Q: What chemical problem does this site pose for a nanobody?

A: The target is RsmD, a 16S rRNA (guanine(966)-N(2))-methyltransferase from Actinomycetota. The site mixes glycine, alanine and proline with charged arginines and glutamates, so a binder has to fit against small side chains and exposed backbone while accommodating both kinds of charge. Every structure and outcome here is computed, with no measured affinity behind it.

Q: These are the sequences, each numbered sequentially along its chain, with no antibody numbering scheme.

Target: MRIVAGRFGGRRLVAPPGRATRPTSDRVREALFSILGPLDGERVLDLFAGSGALGLEALSRGAASATLVERAPGALRALRANVEALGAPAEVVAADARSFLRSAREQGAEYDLVFLDPPYRAASGLGRDLELEPVLAAGARVVAESDRRSPLDLSLPVTDERRYGDTLIRIHTLP

Starting nanobody: QVQLQESGGGLVQPGGSLRLSCAASGTISSIKIMGWYRQAPGKERELVASISSKGYTNYAESVEGRFTISRDNVKNTLYLQMNSLKPEDTAMYYCRDILFRSWGQGTQVTVSS

Co-folded model of the target and the binder:
């Protein structure tokens, strides 16, 4: 996998080890970021960062910052290697997504763009259990990636929805 | 709570240079990403440059090659060296911890002959 466009365009990323059969391709990421448009100044949160592909792409396209949350040790190793290799202005956080959101709320952190790409074992209903709204800026967008047969159910309004094979991508907007 | 104080602005001719400073008081996380923003009259604030605690930087395309962001983590001070200034760089300049909503008073940079 690689960064598609921007400052780091064409740079290759190290993938997390194991049996991740994720179908997300460079083509799907290209389509997603075309929909998202300009990202200059955006504060990005990637709650299930994996290799960091989504958050690092956002930085490549002008985002102000990216906070990359991951709990799995193998994924964290790949993530840290990718951030270091790119020299990207990102923060890597070794934490569970729920614990991270609680801490971020308590610290008063605020984000403009949030990626939710949880592993398949996260059942539908994860969206109701996550406390996203307290860390969202006005007009913030939440990009939820899921299997189209088991969509993430967020309480925020859906403003765009796309399907790529079995992958469902929804963009939610905080009014 | 971190309080930020910008300084170093002023009036300068096109082609000139200025160095902005941002002093932070209070407790700062060594992991924070700091940045400079600017706002021209009638326009929205825009990111000019950012720098991580490890010194990795990002610049707006309009200023790359002309501006340099740096930080002194011991003094908790952020700098913006601005070279080859143009009239379109005229703006109020703000520093901040990127994740927090609070803004300082800013420092005015005016580029005119």
């Amino acid at each position: 996998m690689r960064i598609v466009a921007g400052r780091f365009g064409g740079r290759r990323l190290v993938a997390p080890p194991g049996r991740a059969t994720r179908p997300t391709s460079d083509r799907v990421r290209e389509a997603l970021f075309s929909i998202l448009g300009p990202l200059d100044g955006e504060r990005v949160l990637d709650l299930f960062a994996g290799s960091g592909a989504l958050g690092l792409e956002a930085l490549s396209r002008g985002a102000a910052s990216a906070t990359l949350v991951e709990r799995a040790p193998g994924a964290l190793r790949a993530l840290r290697a990718n951030v270091e290799a790119l020299g990207a202005p990102a923060e890597v956080v070794a934490a569970d997504a729920r614990s991270f959101l609680r801490s971020a709320r308590e610290q008063g952190a605020e984000y403009d763009l949030v990626f939710l790409d949880p592993p398949y074992r996260a059942a539908s209903g994860l969206g109701r259990d996550l406390e996203l709204e307290p860390v969202l800026a006005a007009g913030a967008r939440v990009v939820a990636e899921s299997d189209r047969r088991s969509p993430l159910d967020l309480s925020l309004p859906v403003t765009d929805e796309r399907r790529y094979g079995d992958t469902l991508i929804r963009i939610h907007t905080l009014p | 709570q971190v309080q930020l104080q910008e300084s170093g602005g002023g009036l300068v001719q096109p082609g000139g240079s200025l160095r902005l400073s941002c002093a932070a008081s209070g407790t700062i996380s060594s992991i924070k990403i700091m940045g400079w923003y600017r706002q021209a009259p009638g326009k929205e604030r825009e990111l000019v440059a950012s720098i991580s605690s490890k010194g990795y930087t990002n610049y707006a395309e309009s200023v790359e090659g002309r501006f340099t962001i740096s930080r002194d983590n011991v003094k908790n001070t952020l700098y913006l060296q601005m070279n080859s200034l143009k009239p379109e760089d005229t703006a109020m300049y703000y520093c901040r911890d990127i994740l927090f909503r609070s803004w300082g008073q800013g420092t005015q940079v005016t580029v005119s002959s």

Each candidate is made from the best design so far and compared with it. What comes of mutating phenylalanine 100 to leucine, in CDR3?

A: The candidate is a better predicted binder and becomes the best design so far. Phe100 only grazes the target's Arg43, Gln107 and Gly108, and leucine does the same. The contacts do not explain the gain, though a smaller, more flexible side chain may sit more easily at this edge.

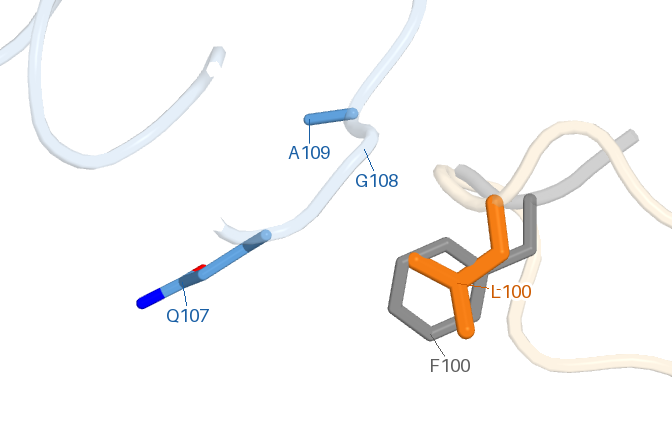
Phenylalanine 100 to leucine near Gln107, Gly108 and Ala109, with the old side chain gray, the new one orange and target residues blue. Only one of the repeated predictions is pictured each time, with dashes for its possible hydrogen bonds; only those that persist from model to model count as bonds in the text.

Q: What about tyrosine 56 to arginine, in CDR2?

A: It is far inferior by the score, so tyrosine stays. Tyr56 rests on the target's Gly87 and Ala88. Arginine keeps those contacts, reaches Pro89 and forms a salt bridge with Glu84, none of which accounts for a loss. Possibly a flat ring covers this loop better than a flexible, charged chain, and an exposed salt bridge does not make up the difference.

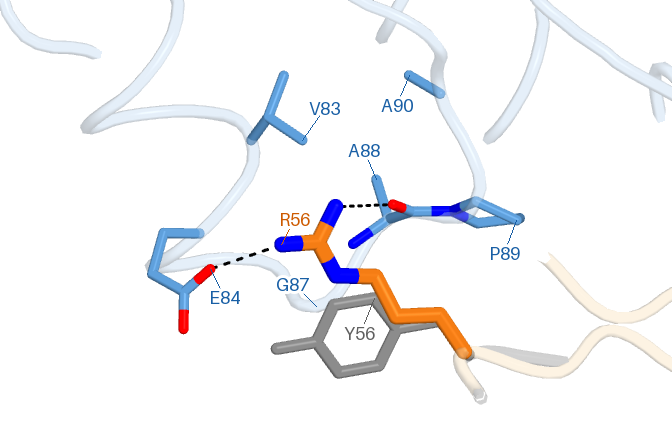
Tyrosine 56 to arginine beside the target's Glu84, Gly87, Ala88 and Pro89.

Q: And isoleucine 33 to alanine, in CDR1?

A: This makes a far better predicted binder, and Ala33 is carried forward with Leu100. Isoleucine packs against the target's Ser65, whereas alanine only brushes Ser65 and Glu91. Meanwhile the binder's Tyr56 gains contact with the target's Pro89. The branched side chain may have been propping the surfaces apart.

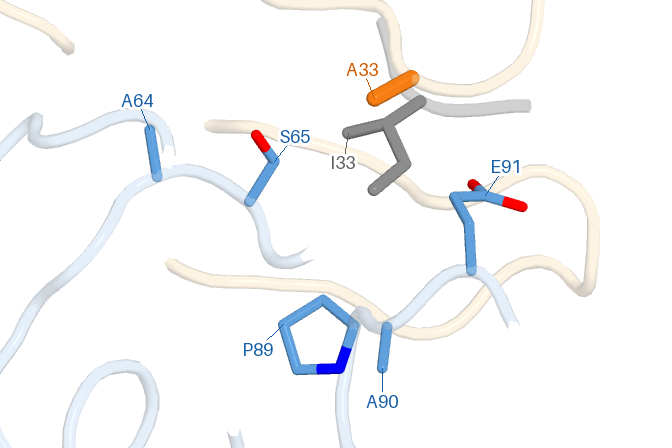
Isoleucine 33 to alanine facing the target's Ser65, Ala90 and Glu91.

Q: How does its neighbour respond, with lysine 32 to tyrosine?

A: The result is a much poorer predicted binder, and lysine is kept. Lys32 lies against the target's Glu91, while the tyrosine candidate cannot be placed on the target reliably. A rigid, neutral ring probably substitutes badly for a flexible, positive chain beside an acid.

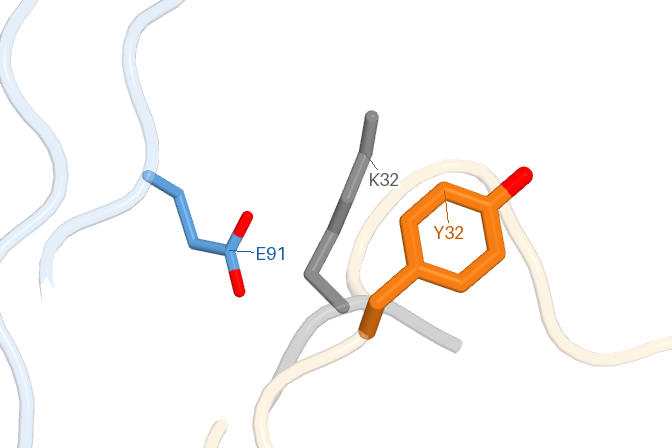
Lysine 32 to tyrosine near the target's Glu91.

Q: What does serine 52 to glutamate do in CDR2?

A: By the score it is far inferior, and it is dropped. Ser52 sits against the target's Pro89, and with glutamate the model finds no dependable arrangement. Extra length may crowd the proline, and the negative charge would lie near the target's Glu91.

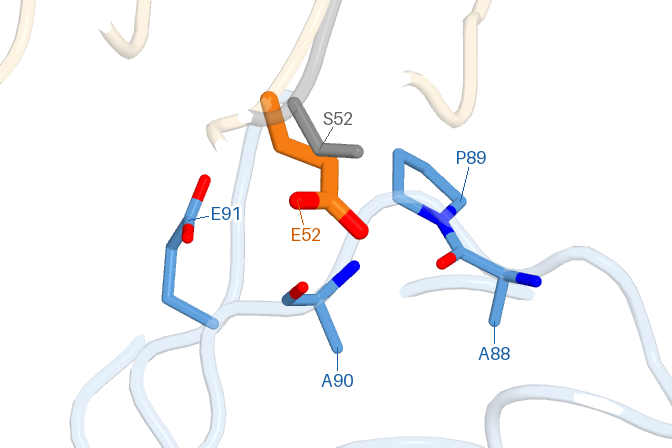
Serine 52 to glutamate, laid onto the earlier design's pose, by the target's Pro89 and Glu91.

Q: In the same region, how does serine 50 to histidine fare?

A: It gives a far poorer predicted binder, so serine remains. Ser50 hydrogen-bonds to the backbone of the target's Ala64, but the histidine candidate has no well-defined pose. Histidine can form hydrogen bonds too, yet its ring likely needs more room than a hydroxyl tucked against backbone.

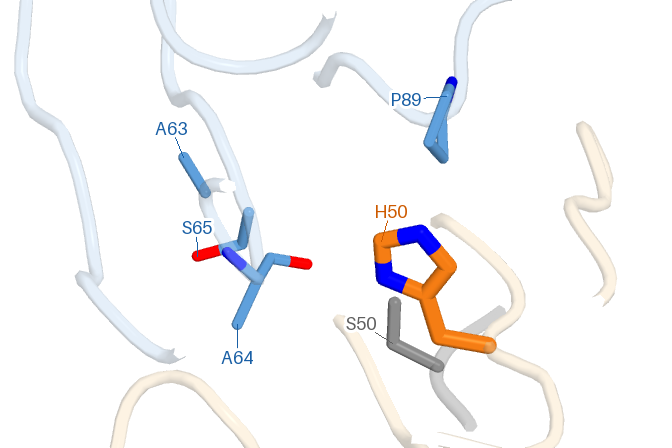
Serine 50 to histidine near the target's Ala63, Ala64 and Ser65.

Q: What happens with lysine 32 to glutamate?

A: The candidate is much inferior by the score and is set aside. Lysine's contact with the target's Glu91 gives way to an uncertain complex. Reversing the charge would put two acids together, although repulsion cannot be the whole story, since neutral tyrosine also does badly.

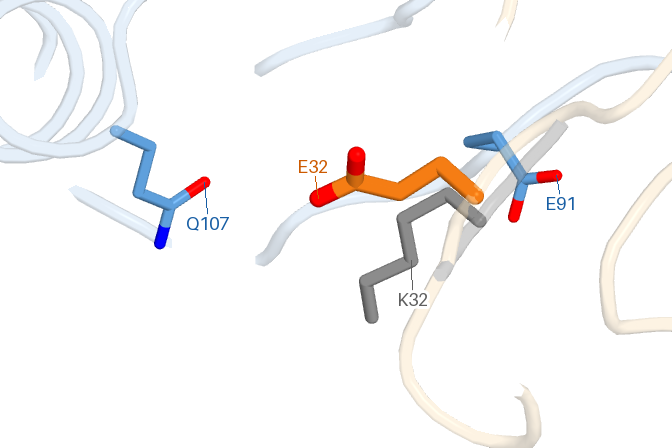
Lysine 32 to glutamate, laid onto the earlier design's pose, near the target's Glu91 and Gln107.

Q: And arginine 96 to tryptophan, at the base of CDR3?

A: This is a far poorer predicted binder, and arginine stays. Arg96 lies close to the target's Arg43, a pairing of like charges that looks unfavorable, yet replacing it leaves no trustworthy pose. The contacts do not say why. Tryptophan may be too bulky, or arginine may help shape the binder's loop.

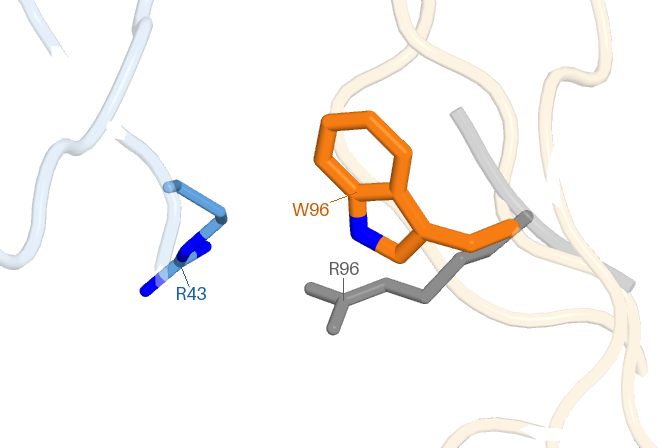
Arginine 96 to tryptophan, laid onto the earlier design's pose, opposite the target's Arg43.

Q: Further along CDR3, what of arginine 101 to phenylalanine?

A: The score rates it far inferior, so it is not kept. Arg101 both packs against the target's Glu110 and forms a salt bridge with it. Phenylalanine cannot pair with that charge, which plausibly explains why its placement is unresolved.

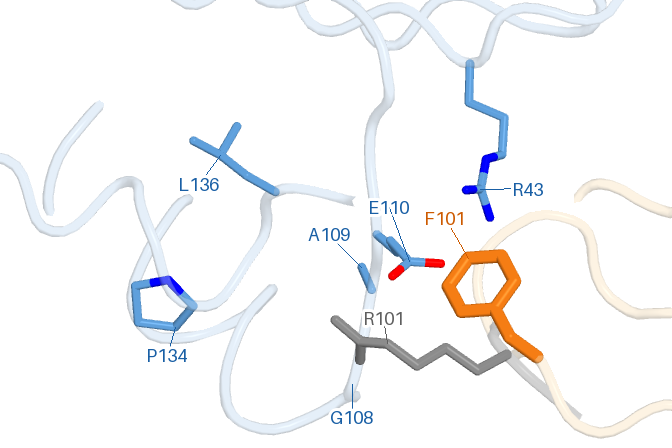
Arginine 101 to phenylalanine, laid onto the earlier design's pose, near the target's Glu110, Pro134 and Leu136.

Q: How does leucine 99 to phenylalanine, also in CDR3, compare?

A: It is about level by the score, and the best design so far keeps leucine. Leu99 packs against the target's Arg43 and Tyr111 and shares a backbone-to-backbone hydrogen bond with Glu110. Phenylalanine preserves all this and reaches Ser65 and Ala66, while the binder's Ala33 and Ile98 gain packing on Glu91 and Ser65 respectively. There seems to be room for a ring, but the added contact brings no clear benefit.

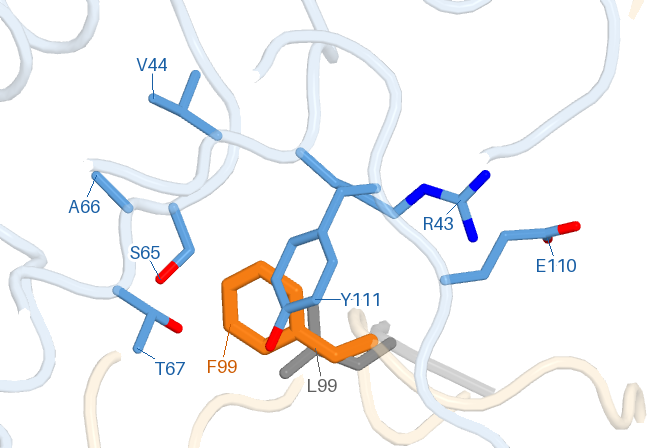
Leucine 99 to phenylalanine among the target's Arg43, Ser65, Ala66, Glu110 and Tyr111.

Q: What follows from lysine 32 to alanine?

A: A much poorer predicted binder, which is discarded. Alanine is too short to reproduce lysine's packing on the target's Glu91, and the docking becomes unreliable. With aromatic, acidic and small replacements all losing, the likely requirement is lysine's reach, its positive charge, or both.

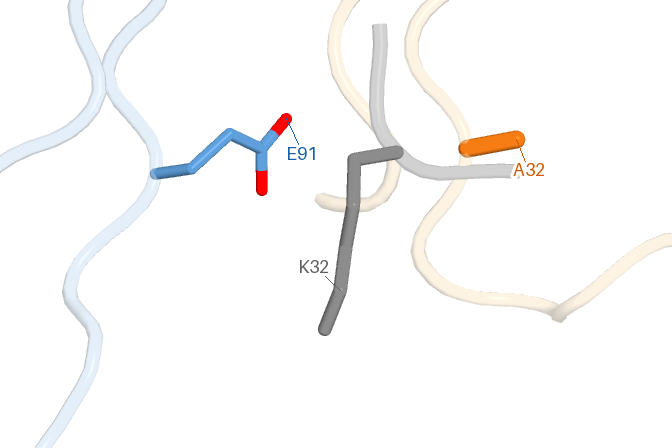
Lysine 32 to alanine, laid onto the earlier design's pose, near the target's Glu91.

Q: And threonine 57 to serine, in CDR2?

A: Predicted binding is essentially unchanged, and threonine is retained. Either residue hydrogen-bonds to the target's Arg7 through its own backbone, so the lost methyl group probably matters little. The binder's Leu99 also picks up the target's Ala109, without evident advantage.

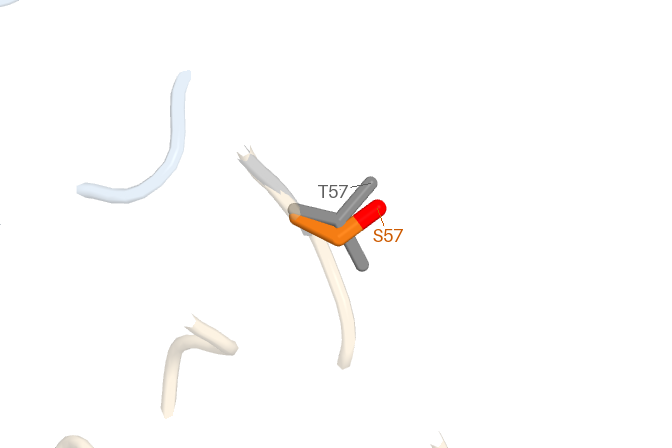
Threonine 57 to serine, with no target residue close enough to be drawn.

Q: What about serine 52 to threonine?

A: It is far inferior by the score, and Ser52 stays. Serine fits against the target's Pro89, but threonine yields no convincing pose despite keeping the hydroxyl. Since both an extra methyl and the larger glutamate do badly, space here appears very tight.

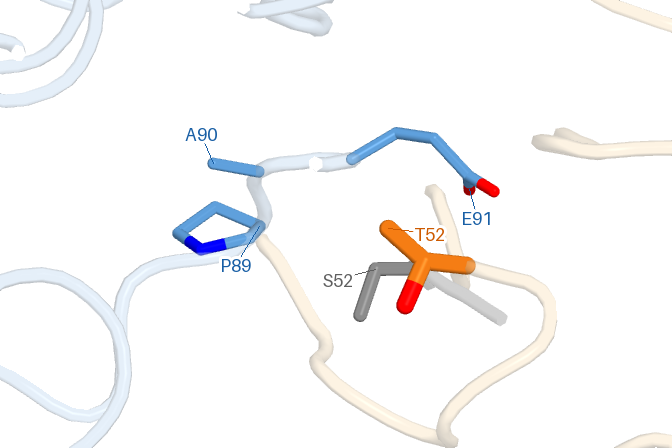
Serine 52 to threonine beside the target's Pro89, Ala90 and Glu91.

Q: How does leucine 99 to serine turn out?

A: The candidate is a far poorer predicted binder and goes no further. A short, polar side chain can hardly replace leucine's packing on the target's Arg43 and Tyr111, and the complex is left ill defined. Serine could still offer the backbone bond to Glu110, so that alone seems insufficient.

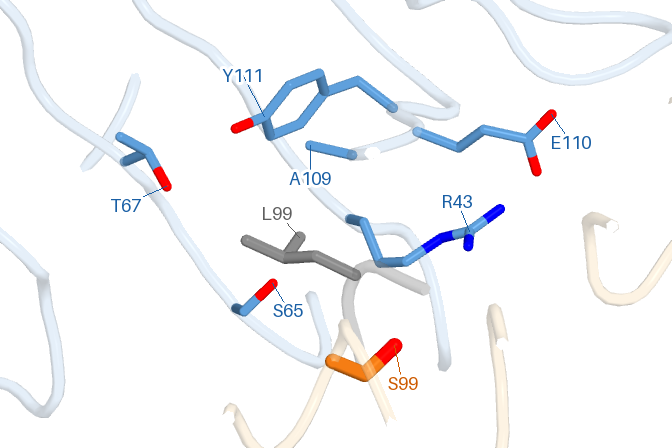
Leucine 99 to serine near the target's Arg43, Glu110 and Tyr111.

Q: And leucine 99 to glycine?

A: That too is much inferior by the score, leaving leucine in place. Glycine has no side chain to lay against the target's Arg43 and Tyr111, may loosen the loop, and gives no reliable pose. With phenylalanine tolerated and serine not, hydrophobic bulk looks like the common requirement.

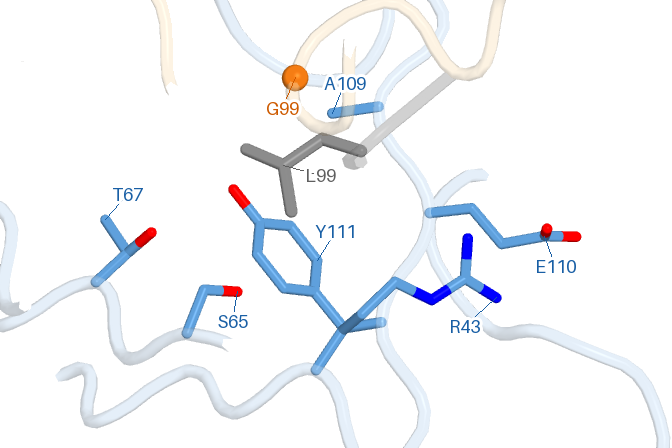
Leucine 99 to glycine, laid onto the earlier design's pose, near the target's Arg43 and Tyr111.

Q: Next door, what does leucine 100 to tyrosine do?

A: It produces a far poorer predicted binder, so Leu100 remains. In the best design so far, leucine packs on the target's Gly108, whereas the tyrosine candidate cannot be positioned with confidence. Leucine also beat phenylalanine, suggesting that aromatic rings fit this spot poorly.

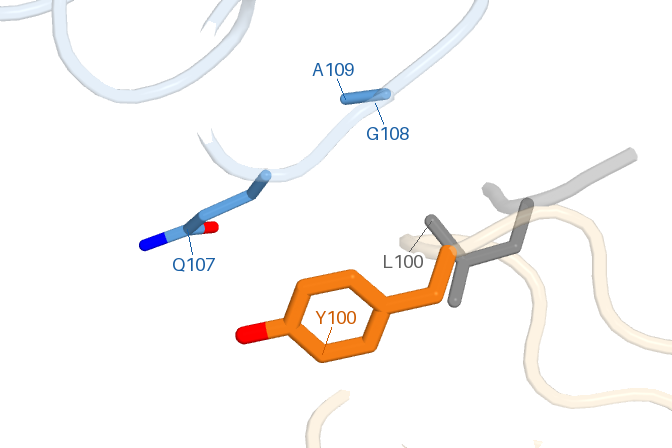
Leucine 100 to tyrosine, laid onto the earlier design's pose, by the target's Gln107, Gly108 and Ala109.

Q: What is the effect of tyrosine 56 to threonine?

A: By the score this candidate is far inferior, and it is rejected. Tyr56 now covers the target's Gly87, Ala88 and Pro89 and hydrogen-bonds to Glu84. With threonine, no pose is credible. It is probably too short to span that loop, and arginine's result suggests that length without the ring is not enough either.

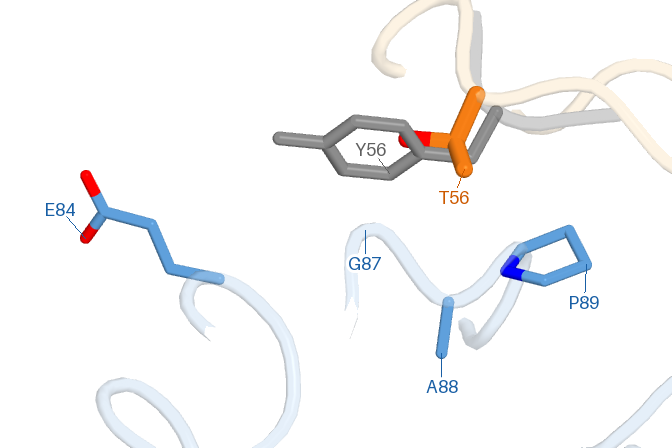
Tyrosine 56 to threonine near the target's Glu84, Gly87, Ala88 and Pro89.

Q: And asparagine 58 to glutamine, in CDR2?

A: It is a better predicted binder and becomes the best design so far. Asn58 hydrogen-bonds to the backbone of the target's Ala63. Glutamine keeps that bond, adds one to the Leu59 backbone, packs on Gly62 and restores a bond to Arg7 that asparagine made in the starting design. The extra methylene apparently lets the same amide reach more partners.

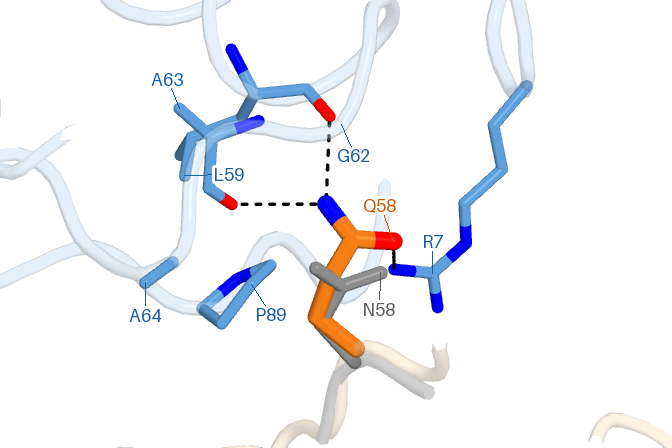
Asparagine 58 to glutamine among the target's Arg7, Leu59, Gly62 and Ala63.

Q: Which design comes out best overall?

A: The one combining phenylalanine 100 to leucine, isoleucine 33 to alanine and asparagine 58 to glutamine. It is a far better predicted binder than the start, and its interface is modelled with confidence.

Final nanobody: QVQLQESGGGLVQPGGSLRLSCAASGTISSIKAMGWYRQAPGKERELVASISSKGYTQYAESVEGRFTISRDNVKNTLYLQMNSLKPEDTAMYYCRDILLRSWGQGTQVTVSS

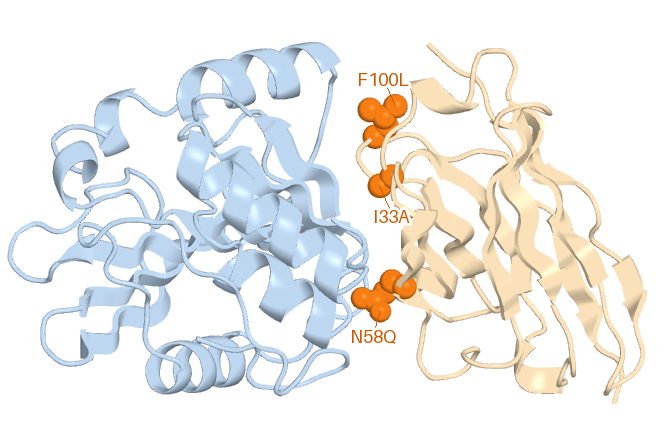
The whole final complex, with the target pale blue, the binder pale orange and the side chains that differ from the start as orange spheres.

Q: So what does this target want from a binder?

A: In CDR2, the predictions favor small serines at 50 and 52 against the target's Ala64 backbone and Pro89, tyrosine at 56 over Gly87 to Pro89, and glutamine at 58 reaching Arg7 and nearby backbone. Position 57 works through its backbone and accepts threonine or serine. In CDR1, they favor lysine at 32 beside the target's Glu91 and little bulk at 33.

In CDR3, they favor leucine or phenylalanine at 99 against the target's Arg43 and Tyr111, leucine at 100, and arginine at 101 paired with Glu110. Arginine at 96 is preferred to tryptophan despite the nearby like charge. The things to avoid are enlarging the two serines, shrinking 99, putting a ring at 100, and giving up the ring at 56 or the positive side chains at 32 and 101.